What a GH114 TIM-barrel domain asks of a small helical binder

The target is a glycoside-hydrolase family GH114 TIM-barrel domain-containing protein.

Target sequence: MTVRRALPLLAAAAVLLTGCAGQSPPPHDPPAGPQLPPAGGQLDYQLGGAYDPPDGVDIVVRDRAAASVDDLYSVCYVNGFQTQPGELDAWPDDLLLRDDDGEPVIDPDWPDEVILDTRKADEIAKIVGPWIRDCASDGFDAVEFDNLDTYTRTDGALTRDDALDLATLLVDTAHDVGLAAGQKNAAEDASLLHSRAGFDFAVVEECAAYEECSAYTEVYGDHVLVIEYTDNLPRPWDEVCADPETPASVVLRDRDLVTPDDSAYVFETCG

Starting binder, 70 residues: MPFFDRAKEIVKKFRKFFKEKGEDEYLAAAEEALRFLEENPDKKNDPEVLKELRKQMAVLVILYYKVKAE

Modelled complex:
């Protein structure tokens, strides 16, 4: 016989009346989903190594192997489109994209990042799925997926539909465990990544430098996290900050994303 | 991560693999390039030196998959 829930009715009503802060979104918002990055929240991008975030940081991004930050919005970096350093032995050889000569197709800027054969999306998702679930169990609030546009670098061997099929599987996995899903870059596909794959926000490198920020903000509004780099600023940082096209969640970093104990470290905000 | 530090991790991972396969001579060029940069730290951000280091790492990754497939 199921126990009746009579106990919390009056107490729940009293709690609801006294605890109005942090209630459900306003009536005009879509149904509640995974928690999104705080709109306009201050980003710290720590992909090159974890460190205690500066005061005022609201959002931290770290590699999936690093710890989340319990009292900050934490974003977990995952790459399901290219191999990553230290992960070469995680990938069966038949999931690597190979050229007509049978050689692995390698990212020219990151030689240990082999492009994965996104035509095999189900098999890739079986390997990446546990990584996404670990992000959730490790206390992250979101996952970002990098290199969503590898098909543009394969001389037509892979297609946009291959990328969207894999992205959809990865986003579905993130949502199943309560994570928000962020697209990393891929300006040209932002509308499709949102509408078809289900991405909730964007993490973007250098959209001010390339005048691409509107491609993301037209889709995601205020949920666009931007990293600009000191070696590719189009204007002085204060002018980038004053530009109404620059999203509020923006940070200036050194290109190498070093930690504060390195003299090359840069962390600048617009606030 | 600076690419020089990433390249050191790539070579470290492959050193174990190639030694176990009896193919550690494949590391020679990459290890020489890393030693040069340890001795010449002002060149770690030189675009032409980094371009050459990337080429050496790409060759090593290709050799890794070739040897792994054997």
């Amino acid at each position: 016989m199921t126990v009746r829930r009579a106990l919390p009715l009056l107490a729940a009503a009293a709690v609801l009346l006294t605890g109005c802060a942090g209630q459900s979104p306003p009536p005009h918002d879509p149904p509640a989903g995974p928690q999104l990055p705080p709109a306009g929240g201050q980003l710290d991008y720590q992909l090159g190594g974890a460190y205690d975030p500066p005061d005022g940081v609201d959002i931290v991004v770290r590699d999936r192997a690093a710890a989340s930050v319990d009292d900050l919005y934490s974003v977990c970096y995952v790459n399901g489109f290219q191999t990553q350093p230290g992960e070469l032995d995680a990938w069966p050889d038949d999931l690597l994209l190979r050229d007509d000569d049978g050689e692995p197709v390698i990212d020219p800027d990151w030689p240990d990042e082999v492009i994965l054969d996104t035509r095999k999306a189900d098999e890739i998702a079986k390997i990446v799925g546990p990584w996404i679930r670990d992000c959730a169990s490790d206390g992250f609030d979101a996952v970002e997926f990098d290199n969503l546009d590898t098909y543009t670098r394969t001389d037509g061997a892979l297609t946009r539909d291959d990328a969207l099929d894999l992205a959809t599987l990865l986003v579905d996995t993130a949502h199943d465990v309560g994570l928000a899903a962020g697209q990393k870059n891929a300006a040209e596909d932002a509308s499709l990544l949102h509408s078809r794959a289900g991405f909730d926000f964007a993490v973007v490198e250098e959209c001010a430098a390339y005048e691409e920020c509107s491609a993301y903000t037209e889709v995601y509004g205020d949920h666009v996290l931007v990293i600009e780099y000191t070696d590719n600023l189009p204007r002085p940082w204060d002018e980038v900050c004053a530009d109404p096209e620059t999203p509020a969640s923006v940070v200036l970093r050194d290109r190498d994303l070093v930690t504060p104990d390195d003299s090359a470290y840069v962390f600048e905000t617009c606030g | 991560m600076p690419f020089f530090d990433r390249a050191k991790e790539i070579v470290k991972k492959f050193r174990k693999f190639f030694k176990e396969k009896g193919e550690d001579e494949y590391l020679a060029a990459a290890e020489e390039a890393l030693r040069f940069l340890e001795e010449n730290p002002d060149k770690k951000n030189d675009p032409e030196v980094l371009k050459e280091l990337r080429k050496q790492m790409a060759v090593l990754v290709i050799l890794y998959y070739k040897v792994k497939a054997e």

Structures and outcomes alike are computed, not measured: a model judges whether each change strengthens, weakens or preserves binding.

1. Take the starting binder as the working design and make P2Y + F3Y + E9K + K68R. In the binder's N-terminal loop, Pro2 packs on the target's Asp256 and Val258. At the start of helix 1, Phe3 packs on target Trp110 and Pro111, while Glu9 touches nothing steadily. On helix 3, Lys68 forms a salt bridge with target Asp93. Is there any predicted binding penalty from the four mutations? None; a large gain is predicted, and all four are carried forward. Tyr2 keeps its contacts and adds a hydrogen bond to Asp262, Tyr3 packs on Trp110 and Asp112, and Arg68 keeps the salt bridge while also bonding to the backbone of Leu88 and Trp91. Extra polar contacts probably help, but the mutations came together, so none earns the credit alone. Lys9 still touches nothing steadily.

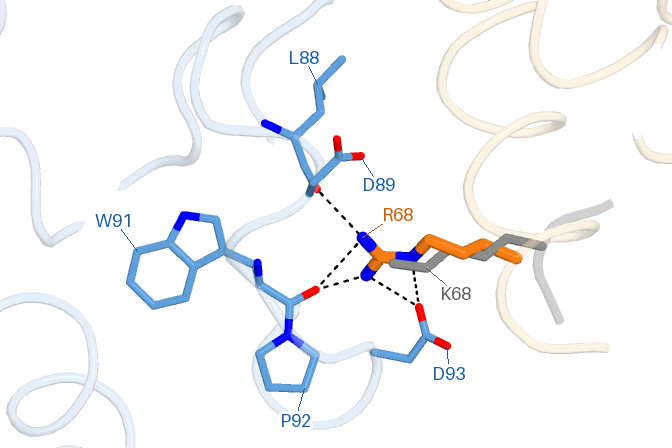
Close-up of K68R, with the old side chain gray, the new one orange and target residues Leu88, Asp89, Trp91, Pro92 and Asp93 blue. In every panel, a dashed line is a polar contact in that particular model; a bond that most other predictions lack is treated as absent in the text.

2. Next comes F14M, on helix 1, where the binder's Phe14 packs on target Leu88. Following this mutation, how is the binder expected to compare with the working design? It is predicted to bind better, and Met14 is kept. The new side chain still packs on Leu88, and nearby Ile10 now reaches Gly86 and Leu88 too. Perhaps methionine, nonpolar but more flexible than phenylalanine, lets the neighboring side chains settle closer.

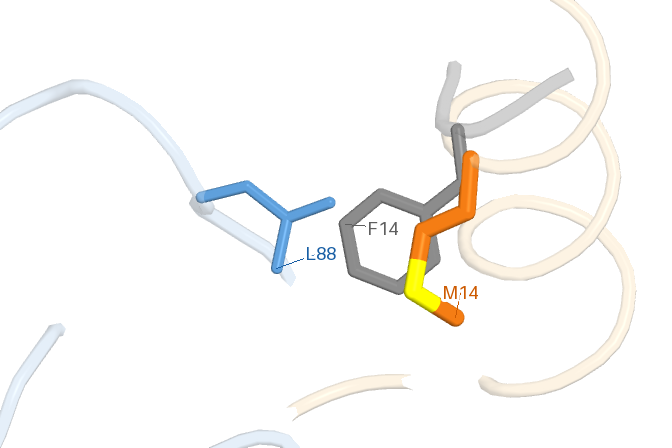
Close-up of F14M beside target residue Leu88.

3. Now try I10P + A69L. Ile10, on helix 1, packs on target Gly86, Leu88 and Asp112; Ala69, near the end of helix 3, only grazes Asp93 and Arg98. Does this variant bind more tightly than the working design, by prediction? No, far less tightly, so both mutations are dropped. Leu69 does pack on Asp93 and Arg98, but Pro10 is left with Pro85 alone. Proline disfavors the middle of a helix, which may be the trouble, though the pair was never separated.

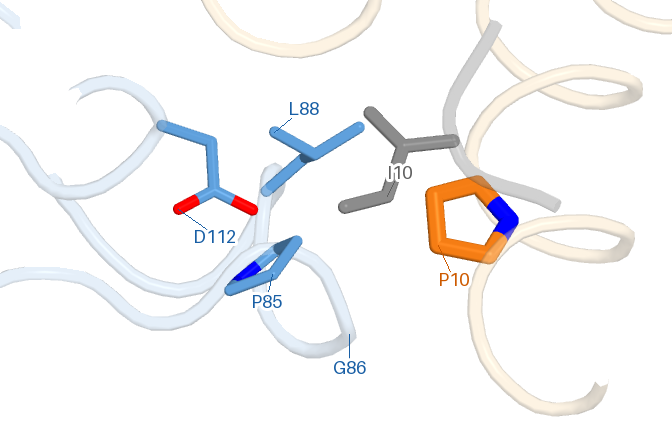
Close-up of I10P with target residues Pro85, Gly86, Leu88 and Asp112.

4. Consider M1F + Y2H + N45R + V61F. The backbone of the binder's Met1 hydrogen-bonds with the backbone of target Gly48, Asp256 and Leu257. Tyr2 packs on Asp256, Val258 and Asp262, and hydrogen-bonds to Asp262. Asn45, in a loop, comes only marginally near Asp256, and Val61, on helix 3, sits loosely by Ile106, Pro111, Asp112 and Val114. Is predicted binding lower or higher afterwards? Much lower, and the working design stands. The model cannot place this variant reliably on the target, so there are no new contacts to read, and nothing shows which mutation is to blame.

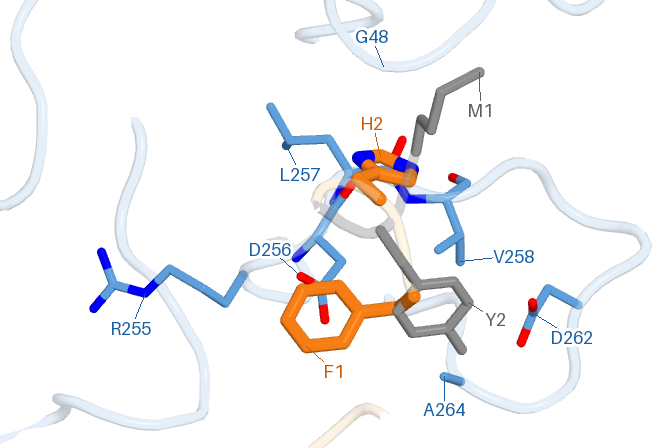
Close-up of M1F and Y2H, the variant laid onto the earlier design's pose, with target residues Gly48, Arg255, Asp256, Leu257, Val258, Asp262 and Ala264.

5. What if the loop changes at one place only, with Y2S? Tyr2 still has the packing and the hydrogen bond to Asp262 just described. Would this mutation be expected to compromise the binder's hold on the target? Yes, severely, and Tyr2 stays. Ser2 makes no steady contact, and Met1 loses its backbone bond with Asp256. Serine is probably too small, and lacks the aromatic ring, to replace what tyrosine does here.

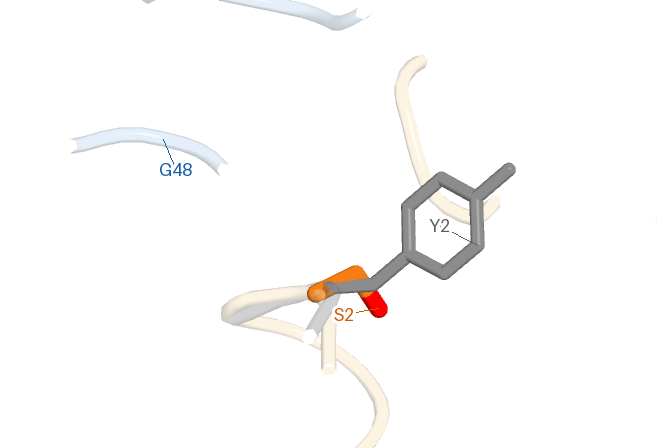
Close-up of Y2S, the old binder laid onto the new pose, with target residue Gly48.

6. Move to helix 3 for R54L. The binder's Arg54 packs on target Asp109 and Pro111 and hydrogen-bonds to the backbone of Asp109. Which word suits the variant's predicted binding, stronger or weaker? Weaker, by a wide margin, so Arg54 is retained. Leu54 still packs on Pro111 but loses Asp109 altogether. A nonpolar side chain cannot replace the hydrogen bond, which may be part of the cost.

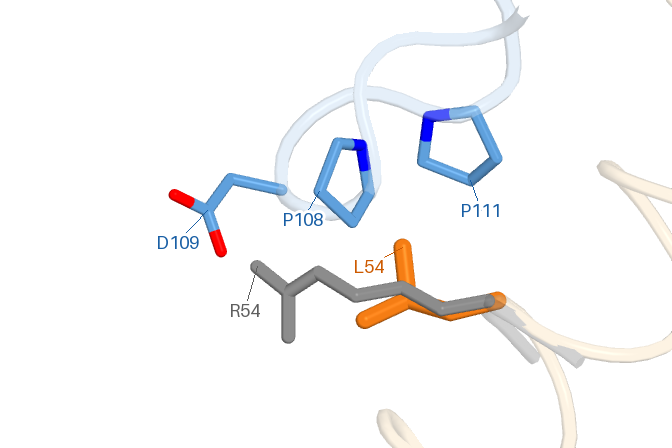
Close-up of R54L with target residues Pro108, Asp109 and Pro111.

7. Would a larger, aromatic side chain do better at the same place? The mutation is R54F, and it replaces the same Arg54 contacts with Asp109 and Pro111. Does it carry a predicted binding penalty? Yes, a clear one, though less severe than leucine's, and Arg54 stays again. Phe54 packs on both Asp109 and Pro111, yet the hydrogen bond is gone. Packing alone does not seem to make up for it here.

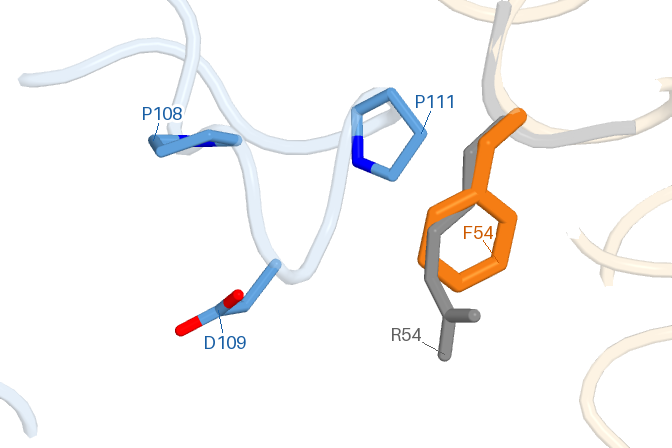
Close-up of R54F with target residues Pro108, Asp109 and Pro111.

8. Further along helix 3, R68M replaces the arginine that pairs with target Asp93 and hydrogen-bonds to the backbone of Leu88 and Trp91. Following this mutation, how should the binder compare with the working design? It is predicted to bind far worse, and Arg68 remains. Met68 touches nothing steadily. An uncharged side chain cannot form the salt bridge with Asp93, a likely reason for the loss.

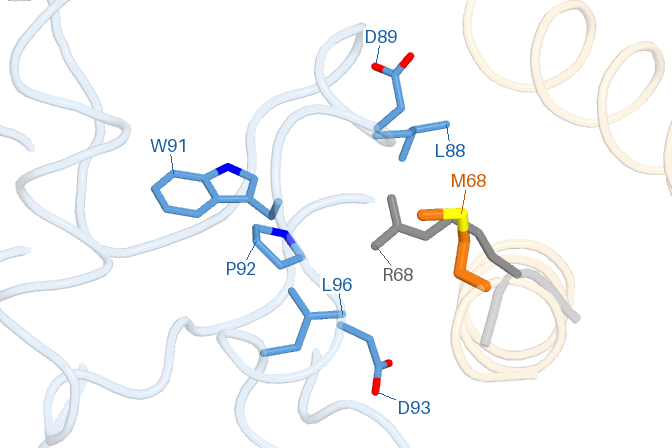
Close-up of R68M with target residues Leu88, Asp89, Trp91, Pro92, Asp93 and Leu96.

9. Here four mutations arrive together: Y2S + K13V + Y65F + R68K. The roles of Tyr2 and Arg68 are as before. Lys13, on helix 1, only skirts target Gly86 and Leu88. Tyr65, on helix 3, packs on Leu88, Leu96, Pro104 and Val114 and hydrogen-bonds to the backbone of Leu88. Does the variant bind more tightly, by prediction? No, far less tightly, and none of the four is adopted. Ser2 and Val13 touch the target only faintly, Phe65 loses its hydrogen bond and Pro104, and Lys68 keeps only the bond to Trp91's backbone. Y2S alone was already very costly, so the other three cannot be judged from this result.

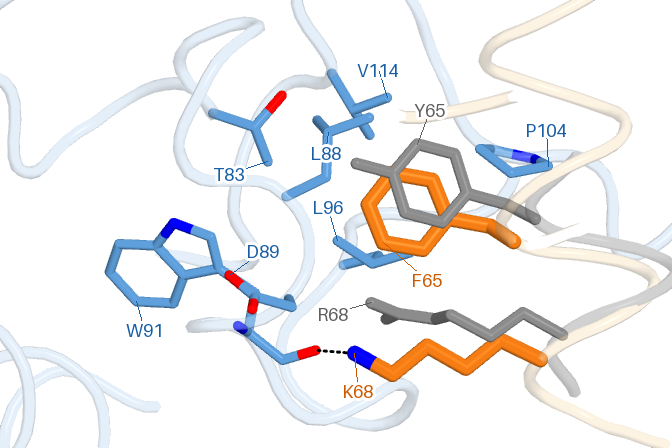
Close-up of Y65F and R68K with target residues Thr83, Leu88, Asp89, Trp91, Leu96, Pro104 and Val114.

10. Now pair K13F with R54P. Lys13 makes only fleeting contact with target Gly86 and Leu88, while Arg54 holds Asp109 and Pro111 as before. Is predicted binding lower or higher? Higher, and both mutations join the working design. Phe13 packs on Leu88 and Asp89; Pro54 keeps Pro111 but gives up Asp109. The added nonpolar surface against Leu88 may be what helps, but no variant separates the pair. Arg54's hydrogen bond is evidently not indispensable, at least alongside Phe13.

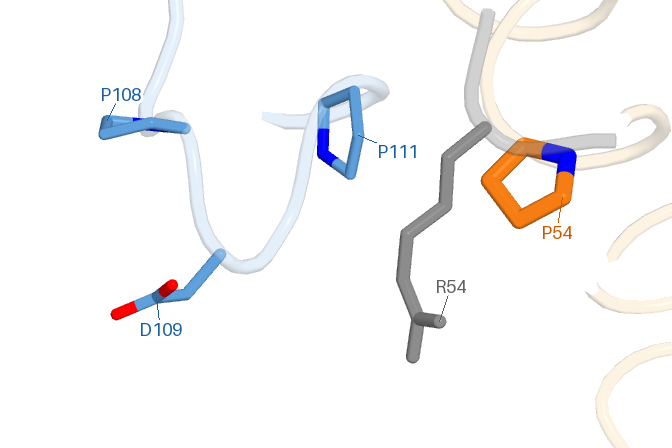
Close-up of R54P with target residues Pro108, Asp109 and Pro111.

11. Suppose the new phenylalanine becomes histidine, F13H. Phe13 packs on target Leu88 and Asp89. Is this likely to compromise the predicted hold? Yes, heavily, so Phe13 stays. His13 still packs on Leu88 but no longer on Asp89. Histidine is also aromatic, but it is smaller and more polar, and probably suits Leu88 less well.

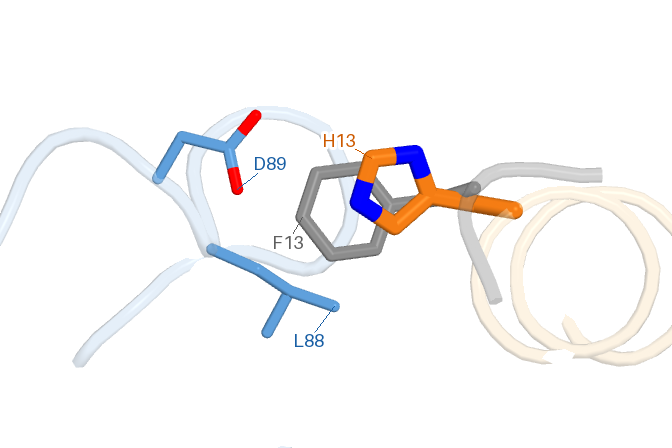
Close-up of F13H with target residues Leu88 and Asp89.

12. Two positive charges go at once in R6L + K66V. Arg6, on helix 1, packs on target Pro85 and Trp110 and forms salt bridges with Asp112 and Glu113; Lys66, on helix 3, forms one with Glu103. Stronger or weaker, by prediction? Much weaker, and both charges are restored. The model finds no dependable placement for the variant. Neither leucine nor valine can pair with an acidic residue, a plausible cause, but the two losses are not separated.

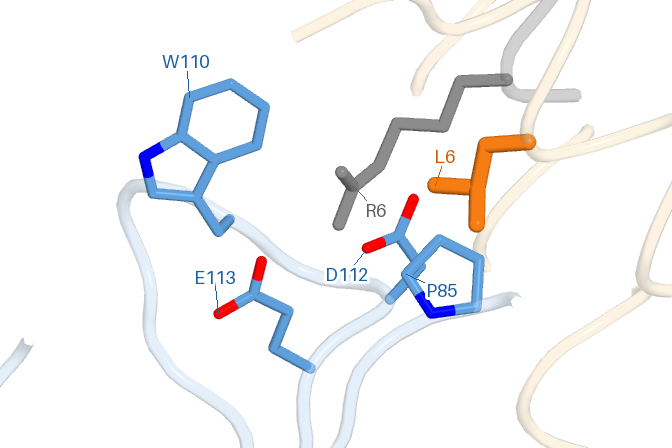
Close-up of R6L, the variant laid onto the earlier design's pose, with target residues Pro85, Trp110, Asp112 and Glu113.

13. Back at the N-terminus, try Y2I + Y3R. Tyr2 packs on target Asp256, Val258 and Asp262 and hydrogen-bonds to Asp262; Tyr3 now hydrogen-bonds to Asp112. Is a binding penalty predicted? Yes, a large one, and both tyrosines stay. The binder shifts on the target: Ile2 merely brushes Asp112, Arg3 packs on Asp256, and Met1 loses its backbone bond there. Isoleucine cannot supply tyrosine's side-chain hydrogen bond, but the pair leaves each mutation's share open.

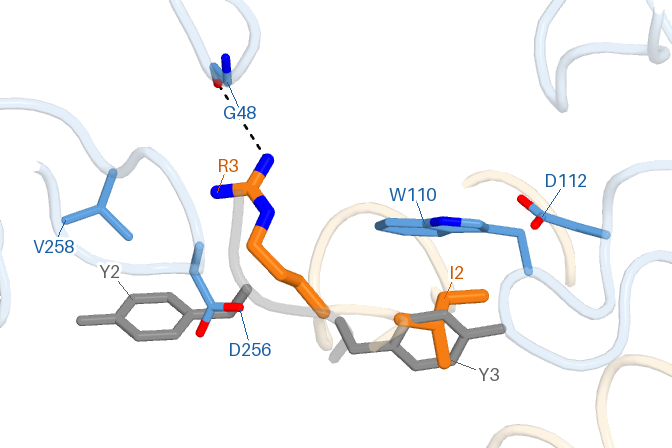
Close-up of Y2I and Y3R, the old binder laid onto the new pose, with target residues Gly48, Trp110, Asp112, Asp256 and Val258.

14. So what does Y3R do by itself, with Tyr2 left in place? Tyr3's contact to lose is the hydrogen bond to target Asp112. How should the variant compare with the working design? It is predicted to bind far worse, and Tyr3 is kept. Arg3 again packs on Asp256, Met1 again loses its bond there, and Tyr2 moves off Asp256 and Val258 towards Trp110, Pro111 and Asp112. Placing a positive charge near an acidic residue apparently does not repay that disruption.

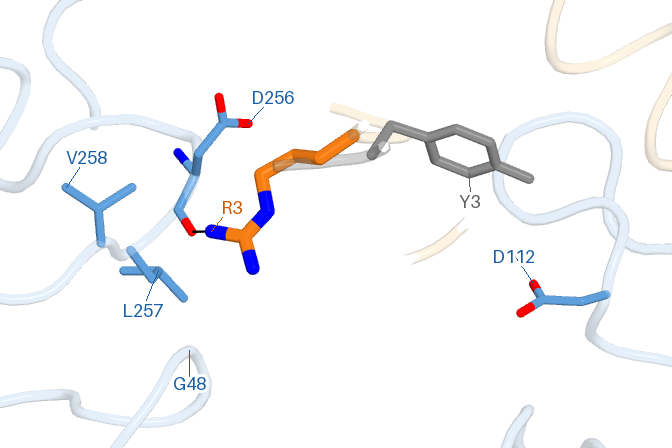
Close-up of Y3R with target residues Gly48, Asp112, Asp256, Leu257 and Val258.

15. Finally for helix 3, take Y65R. Tyr65 packs on target Leu88, Leu96 and Val114 and hydrogen-bonds to the backbone of Leu88. Does the variant bind more tightly than the working design, by prediction? No, far less tightly, and Tyr65 remains. No trustworthy placement emerges, so its contacts cannot be read. A charged side chain is probably a poor match for such nonpolar surroundings.

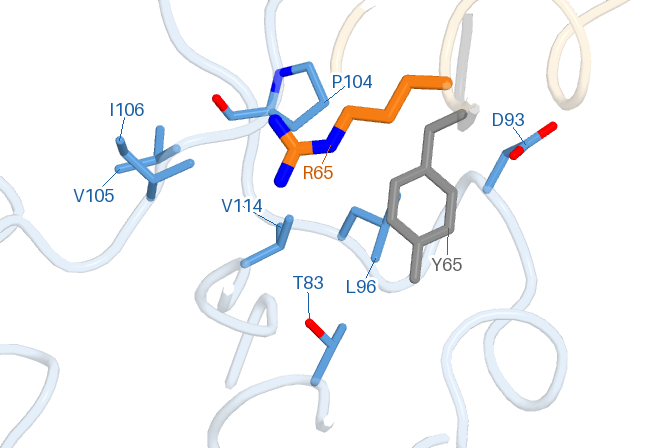
Close-up of Y65R, the variant laid onto the earlier design's pose, with target residues Thr83, Asp93, Leu96, Pro104, Val105, Ile106 and Val114.

The best design overall is therefore the one from the K13F + R54P trial, predicted to bind far better than the starting binder.

Final binder: MYYFDRAKKIVKFMRKFFKEKGEDEYLAAAEEALRFLEENPDKKNDPEVLKELPKQMAVLVILYYKVRAE

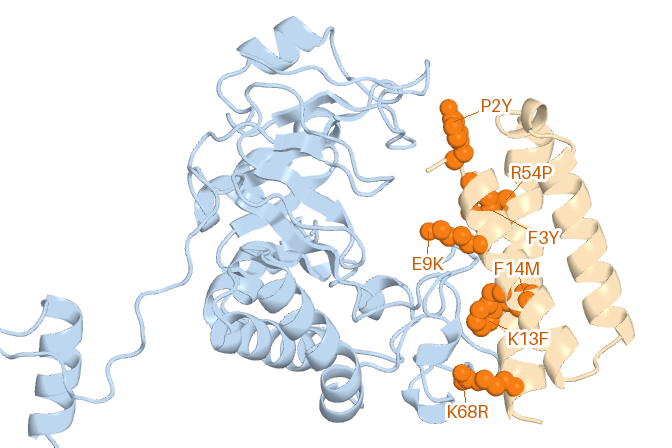
The whole final complex, target pale blue and binder pale orange, with the side chains that differ from the start as orange spheres.

What does this target want from a binder? The predictions favor a nonpolar and aromatic core ringed by well-placed positive charges. Around target Leu88, they favor Phe13 over histidine, Met14 over phenylalanine, and Tyr65, where arginine fails. Ile10 belongs to the same region; proline there is best avoided, though it was tested only with a second mutation.

At the N-terminus, tyrosine suits both positions 2 and 3. Tyr2 serves Asp256, Val258 and Asp262, and serine is far too little; Tyr3 reaches Asp112, and arginine is a poor exchange even with acidic residues nearby.

The target's acidic residues reward positive charge in particular places: Arg68 for Asp93, Arg6 for Asp112 and Glu113, and Lys66 for Glu103. Methionine at 68 is costly by itself, while the evidence for 6 and 66 comes from losing both together. Position 54 stays unsettled: leucine and phenylalanine are worse than arginine beside Lys13, yet proline is accepted together with Phe13. The broad advice is to keep charge where it meets an acidic partner, and keep it out of the nonpolar patch around Leu88, Leu96 and Val114.